Researcher: What surface does this 87-residue minibinder cover on its target, the bacterial NADH-quinone oxidoreductase subunit NuoE?

The target sequence is: MDKAVSKKGHPNLEPLDEILTLIPNPSSNRLIPLLQEIQKSYGYLQPGVLMELSRRTGISASRIYGVATFYEQFHLEPHGRHTIKCCRGTACHVKGGPNIIDTVRRALDIEPGQTTEDMKFTFETVACLGTCFLAPVMMIDNDYYGHLAAHKIEHILESYK

The starting binder is: SSSEEPKLEEELEEIKEEYKEFEENVKKESKEAGSNGDLERLIRRAKIVEEIYEFFKEENSDDPEELVKLLRFILKILKKRYEKLKS

Predicted structure:
Amino acid sequence: MDKAVSKKGHPNLEPLDEILTLIPNPSSNRLIPLLQEIQKSYGYLQPGVLMELSRRTGISASRIYGVATFYEQFHLEPHGRHTIKCCRGTACHVKGGPNIIDTVRRALDIEPGQTTEDMKFTFETVACLGTCFLAPVMMIDNDYYGHLAAHKIEHILESYK
Amino acid sequence: SSSEEPKLEEELEEIKEEYKEFEENVKKESKEAGSNGDLERLIRRAKIVEEIYEFFKEENSDDPEELVKLLRFILKILKKRYEKLKS
Repeated sequence: MDKAVSKKGHPNLEPLDEILTLIPNPSSNRLIPLLQEIQKSYGYLQPGVLMELSRRTGISASRIYGVATFYEQFHLEPHGRHTIKCCRGTACHVKGGPNIIDTVRRALDIEPGQTTEDMKFTFETVACLGTCFLAPVMMIDNDYYGHLAAHKIEHILESYK
Repeated sequence: SSSEEPKLEEELEEIKEEYKEFEENVKKESKEAGSNGDLERLIRRAKIVEEIYEFFKEENSDDPEELVKLLRFILKILKKRYEKLKS
């Protein structure tokens, strides 16, 4: 019902409107902050939003895509707004890492390598996070959750937008 | 035919084939070297051509020459990244 009325297929531009209010007089100098906010709101940098950004700011599509492709932090394909990384390494394994991984899997109903349907999280497992003394550890974006009790995972995930 | 439309359609088909060839080359490298997250990311990024193309078709108002230029520019960047990952 919600989407059945519109046949345009255009993305919701309300978040873009808000971002452009907060970053006035956008120019090519401001493109990285613009793209960061757009990615935060939409999960990835989809063509409809980027073309509207181009039309509203006068920044060429080639410049927008040049920056978006050059910097690895930007996702030009569907990706969750947040990235969860759990360690699969031996040190973490013996301290309960597999239980953390299983808990995230069940809480989000996805496997490692997958993205939640609402585009909120992408779940990854990595060989080492470099924080074995914190094991078991889960990383979300730049946040580390060490000595992690599995029962706290769901509440931690709920704190992300 | 003397229309310019067939020439542009030919250019679009050519670049879509170049993306397909790029994707297949990266897939082959990924299989031979073992699964590599960076190479699989390139494969996923190469598929943006379809999303961009579908968006431009729906709009009907965009300059077709600009679409071709954009898609060729993006492919050039993807190929440059692929070469860095190989070396």

Modeller: Its second and third helices cover a largely nonpolar patch around the target's Pro47, Met51, Tyr65 and Thr69, and an adjoining loop carrying Glu72. Every structure and binding outcome here is a model's prediction, with no assay behind it.

Researcher: Take I52F. The binder's Ile52, in helix 2, rests on the target's Pro47 and Tyr65.

Modeller: The mutant ranks lower, so the starting design remains the baseline, our best so far. No reliable pose emerges, perhaps because the ring is too bulky there.

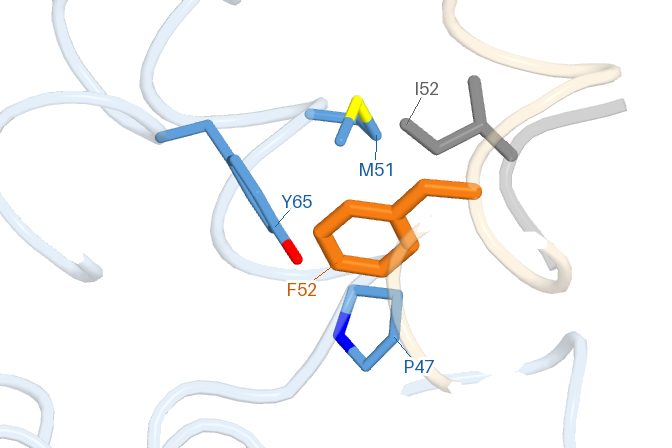
I52F near the target's Pro47, Met51 and Tyr65, with the old side chain gray, the new one orange and target residues blue. In every panel, a dashed line is a polar contact in that particular model; the text follows the consensus of the predictions, so the two can differ.

Researcher: And R81K? Arg81, in helix 3, hydrogen-bonds to the target's Phe70 backbone and lies against Glu72, forming a salt bridge.

Modeller: It ranks higher and becomes the baseline. Lysine keeps the hydrogen bond and salt bridge. Its smaller tip may fit more easily, but no added contact explains the gain.

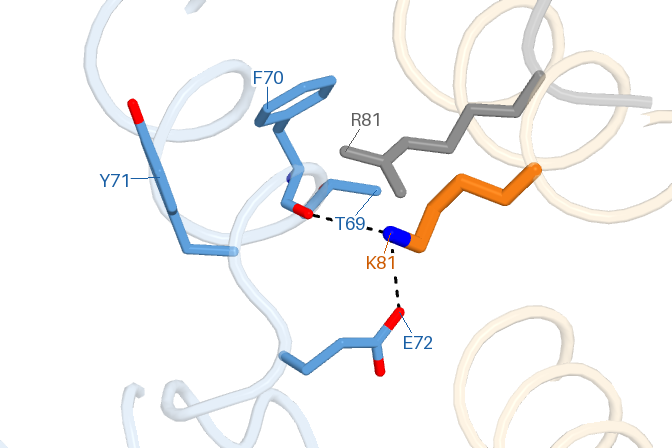
R81K beside the target's Phe70 and Glu72.

Researcher: What about F55Y, where helix 2 covers the target's Pro47, Gly48 and Met51?

Modeller: The ranking is about level, and Phe55 stays. Tyrosine covers the same residues, so the ring seems to do the work.

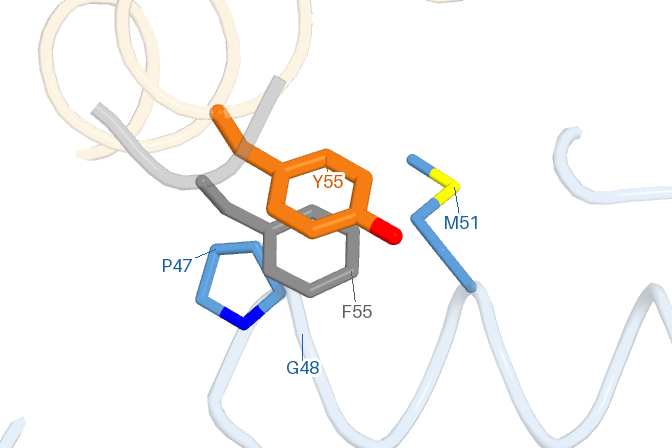
F55Y with the target's Pro47, Gly48 and Met51.

Researcher: Consider R45E+K81R. Arg45, in helix 2, hydrogen-bonds to the target's backbone at Thr69, Tyr71 and Phe74, while Lys81 holds Phe70 and Glu72.

Modeller: That pair ranks far lower, lacks a dependable pose and is dropped. Glutamate cannot donate those hydrogen bonds and brings negative charge near Glu72. Since the starting design accommodates Arg81, R45E is the likelier cause, though it isn't isolated.

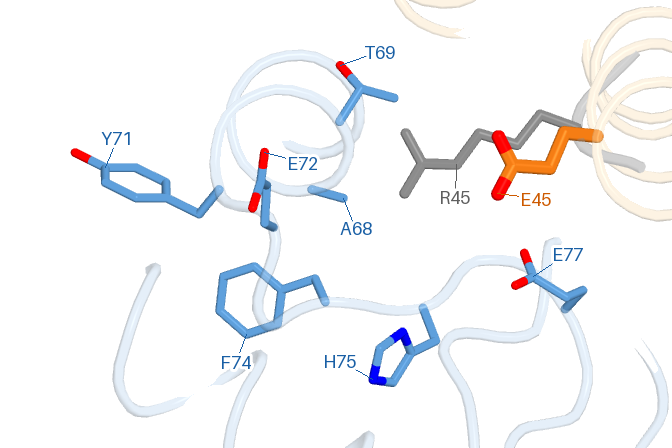
R45E near the target's Thr69, Tyr71, Glu72 and Phe74.

Researcher: How does L78F fare? Leu78, in helix 3, leans on the target's Thr69.

Modeller: Higher, and it joins the baseline. Phe78 still meets Thr69, perhaps filling the space better. Elsewhere, the binder's Arg45 gains a salt bridge with Glu72, while its Glu51 loses a hydrogen bond to the target's Tyr44.

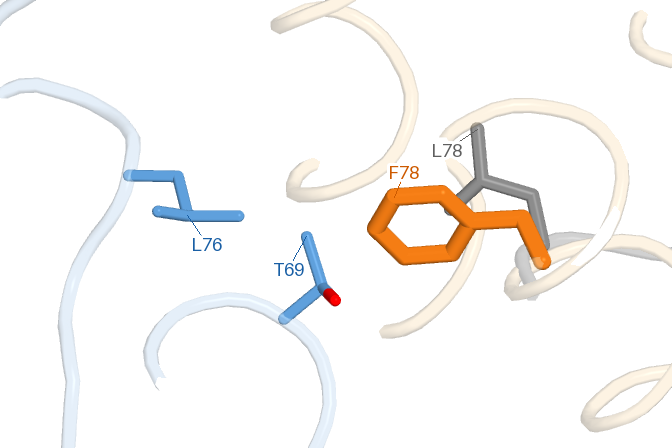
L78F with the target's Thr69 and Leu76.

Researcher: Then R44P? Arg44, in helix 2, lies along the target's Glu77 and forms a salt bridge with Glu124.

Modeller: Proline ranks far lower, with no trustworthy pose, so Arg44 stays. The swap removes a complementary charge and probably distorts the helix too.

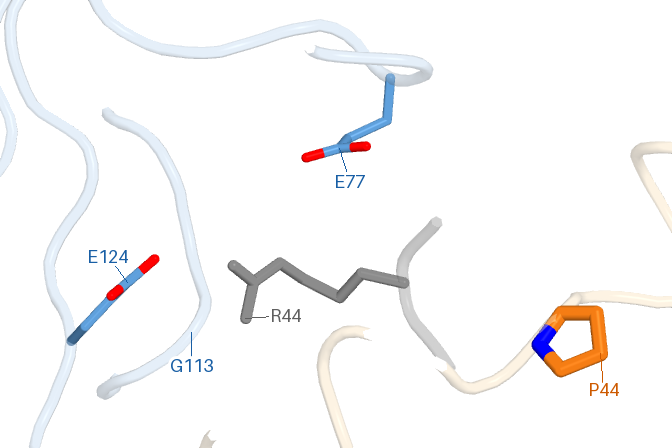
R44P, laid onto the earlier design's pose, near the target's Glu77, Gly113 and Glu124.

Researcher: Take E59T+L70G. The binder's loop residue Glu59 hydrogen-bonds to the target's His10, and Leu70, in helix 3, touches Ala61, Ser62 and Tyr65.

Modeller: The baseline holds, as this mutant ranks far lower and has no convincing placement. Glycine removes a nonpolar side chain and can loosen a helix, and threonine may not reach His10. Either could be responsible.

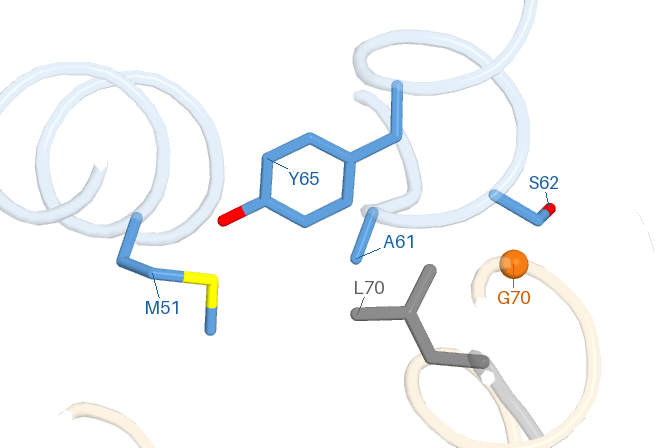
L70G near the target's Ala61, Ser62 and Tyr65.

Researcher: And E51I? Glu51, in helix 2, now only grazes the target's Pro47.

Modeller: It ranks lower and is set aside. Isoleucine meets Pro47 and Glu77, but the binder's Phe55 loses the target's Met51, and Leu70 loses Ser62. The local gain may cost fit elsewhere.

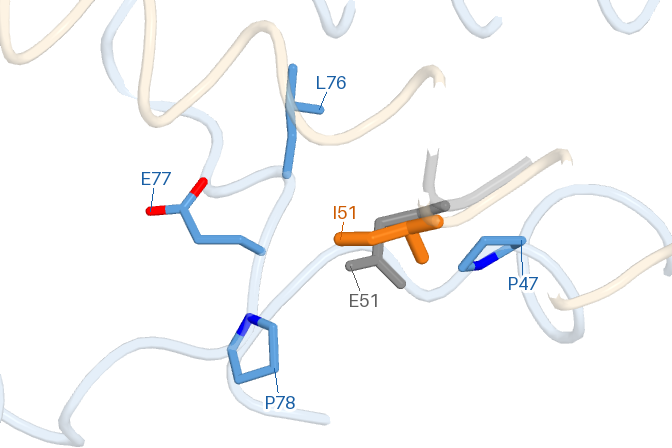
E51I with the target's Pro47 and Glu77.

Researcher: What of I48Y? Ile48, in helix 2, sits against the target's Pro47, Tyr65 and Leu76.

Modeller: Tyrosine ranks higher and is carried forward. It keeps those partners, adds Thr69 and hydrogen-bonds to the target's Leu45 backbone. A nonpolar ring with a polar tip seems to suit this hollow, even though the binder's Leu70 and Arg45 shed some contacts.

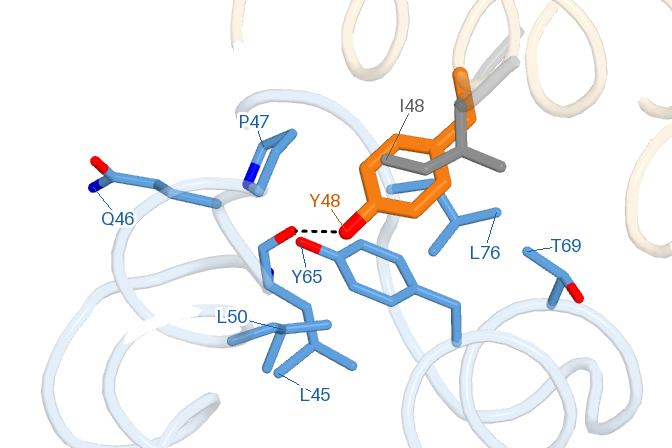
I48Y among the target's Leu45, Pro47, Tyr65, Thr69 and Leu76.

Researcher: How about R45L? Besides its backbone hydrogen bonds, Arg45 touches the target's Leu76 and pairs with Glu72.

Modeller: This ranks far lower, without a reliable pose, and Arg45 remains. Leucine offers neither charge nor side-chain hydrogen bonds, so nonpolar bulk apparently isn't enough.

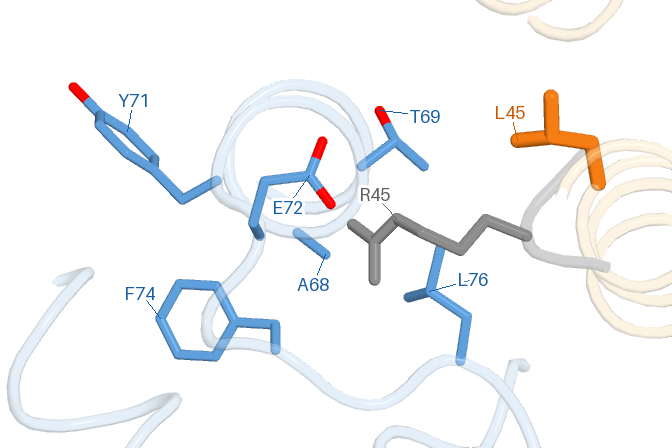
R45L, laid onto the earlier design's pose, near the target's Thr69, Tyr71, Glu72 and Phe74.

Researcher: And S35G, in a binder loop where serine just brushes the target's Arg88?

Modeller: It ranks about the same, so the baseline is unchanged. Glycine makes no lasting target contact, suggesting that this position contributes little.

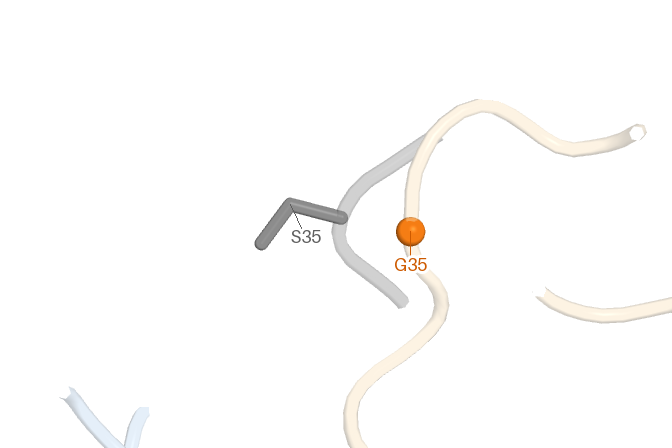
S35G, with no target residue close enough to be drawn.

Researcher: Consider G37Y+I74V. Gly37, in helix 2, scarcely reaches the target's Arg88 and Thr125, and Ile74, in helix 3, rests on Tyr65 and Thr69.

Modeller: Together they rank higher, and both enter the baseline. Tyr37 lies against the target's Pro112 and Glu124, while Val74 only skims its partners. The added surface is a plausible reason, but neither swap appears alone.

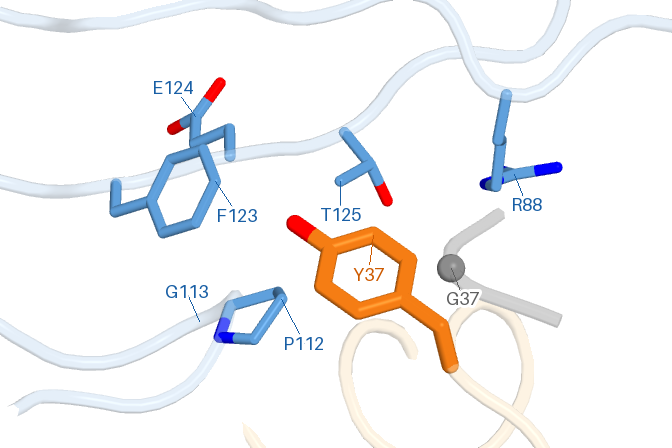
G37Y near the target's Arg88, Pro112, Glu124 and Thr125.

Researcher: What does I52F do on this baseline? Ile52 still touches the target's Pro47 and Tyr65.

Modeller: Here it ranks far lower, again with no dependable pose, and is discarded. The intervening swaps apparently make no room for the ring.

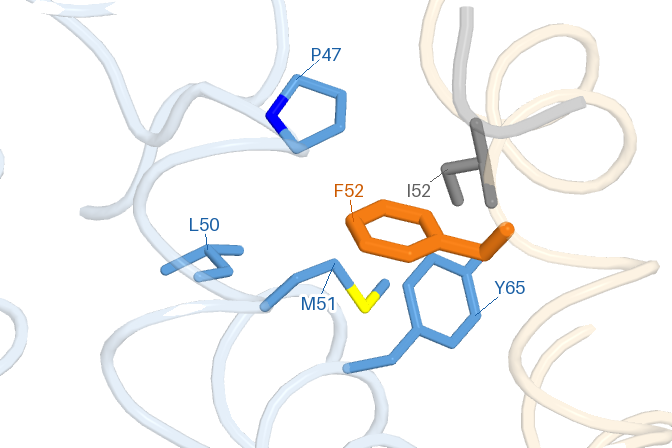
I52F near the target's Pro47, Leu50, Met51 and Tyr65.

Researcher: Then Y48L? Tyr48 hydrogen-bonds to the target's Leu45 backbone and contacts Pro47, Tyr65, Thr69 and Leu76.

Modeller: Leucine ranks far lower, so Tyr48 stays. The pose is uncertain, and losing the ring and hydroxyl probably matters. Yet isoleucine supports a pose in earlier designs, so shape or the surrounding swaps may count too.

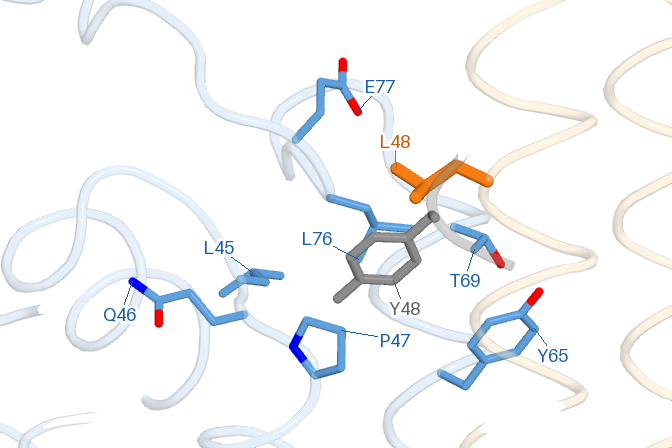
Y48L among the target's Leu45, Pro47, Tyr65, Thr69 and Leu76.

Researcher: And R45Q? Arg45 still holds the target's Thr69, Tyr71 and Phe74 backbone, along with Glu72 and Leu76.

Modeller: Glutamine ranks far lower, has no convincing placement and is dropped. It can donate hydrogen bonds, but is shorter and neutral. Like glutamate and leucine, it lacks the reach and positive charge this loop seems to need.

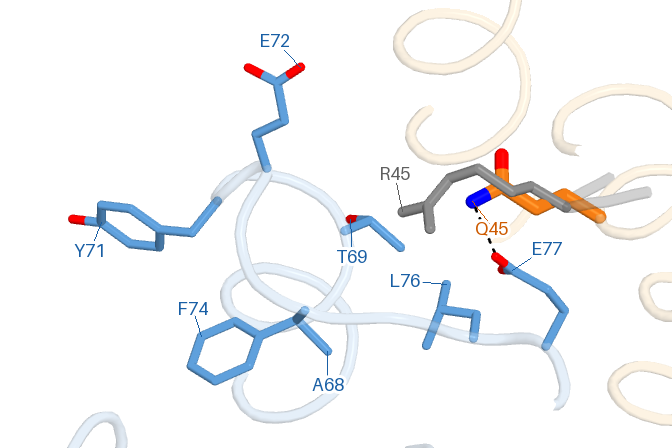
R45Q near the target's Thr69, Tyr71, Glu72 and Phe74.

Researcher: Take D38K+F78I. Asp38, in helix 2, forms a salt bridge with the target's Arg88, and Phe78 covers Thr69 and Leu76.

Modeller: The mutant ranks far lower, with no trustworthy pose, leaving the baseline intact. Lysine could repel Arg88 and isoleucine could leave a gap, but their effects can't be separated.

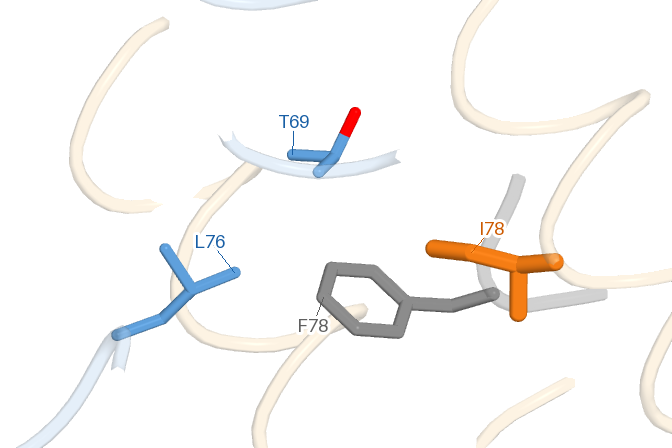
F78I with the target's Thr69 and Leu76.

Researcher: What about I52L+V74I? Ile52 sits on the target's Pro47 and Tyr65, and Val74 lightly touches Tyr65 and Thr69.

Modeller: It ranks roughly level and isn't adopted. Leu52 keeps both partners and Ile74 restores fuller contact, while the binder's Tyr48 loses some packing. Similar aliphatic side chains seem acceptable here, at least in combination.

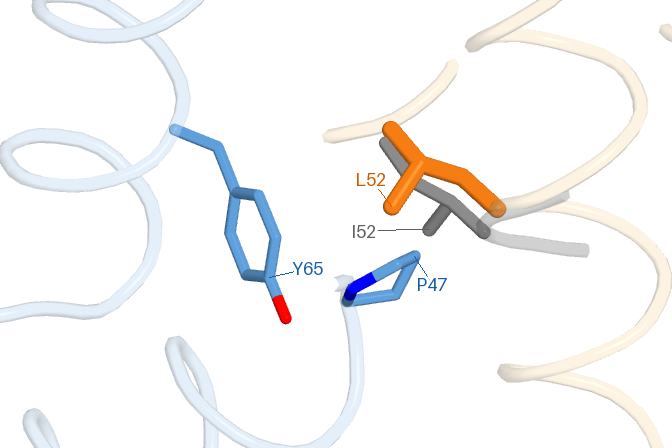
I52L with the target's Pro47 and Tyr65.

Researcher: Which design is best overall?

Modeller: The one carrying G37Y+I48Y+I74V+L78F+R81K. It ranks far higher than the start, with a confidently predicted interface.

Its sequence is: SSSEEPKLEEELEEIKEEYKEFEENVKKESKEAGSNYDLERLIRRAKYVEEIYEFFKEENSDDPEELVKLLRFVLKIFKKKYEKLKS

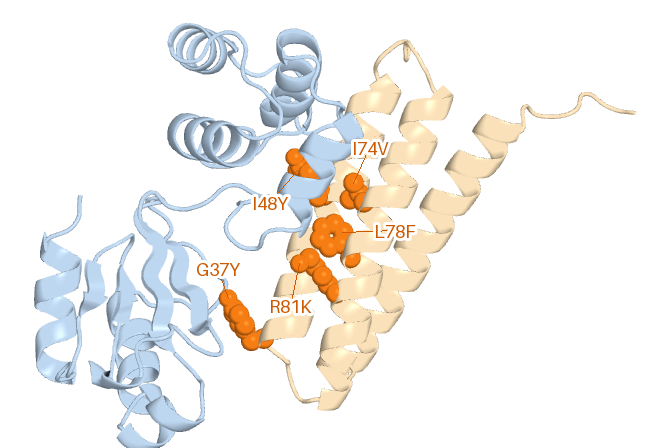
The final complex, with the target pale blue, the binder pale orange and side chains that differ from the start as orange spheres.

Researcher: So what does this target want from a binder?

Modeller: The predictions favor positive side chains facing the target's Glu72 loop: arginine at binder position 45 above all, and lysine at 81, both reaching backbone atoms. Arg41 also meets Glu72, and Arg44 pairs with Glu77.

On the nonpolar patch, they favor tyrosine at binder position 48, phenylalanine at 78, a medium aliphatic residue at 52 and an aromatic ring at 55. At the edge, Tyr37 covers the target's Pro112 and Asp38 pairs with Arg88, though neither is assessed alone.

They disfavor replacing the binder's Arg45, or putting phenylalanine at 52, leucine at 48, isoleucine at 51 or proline at 44. The pairs E59T+L70G and D38K+F78I are also best avoided.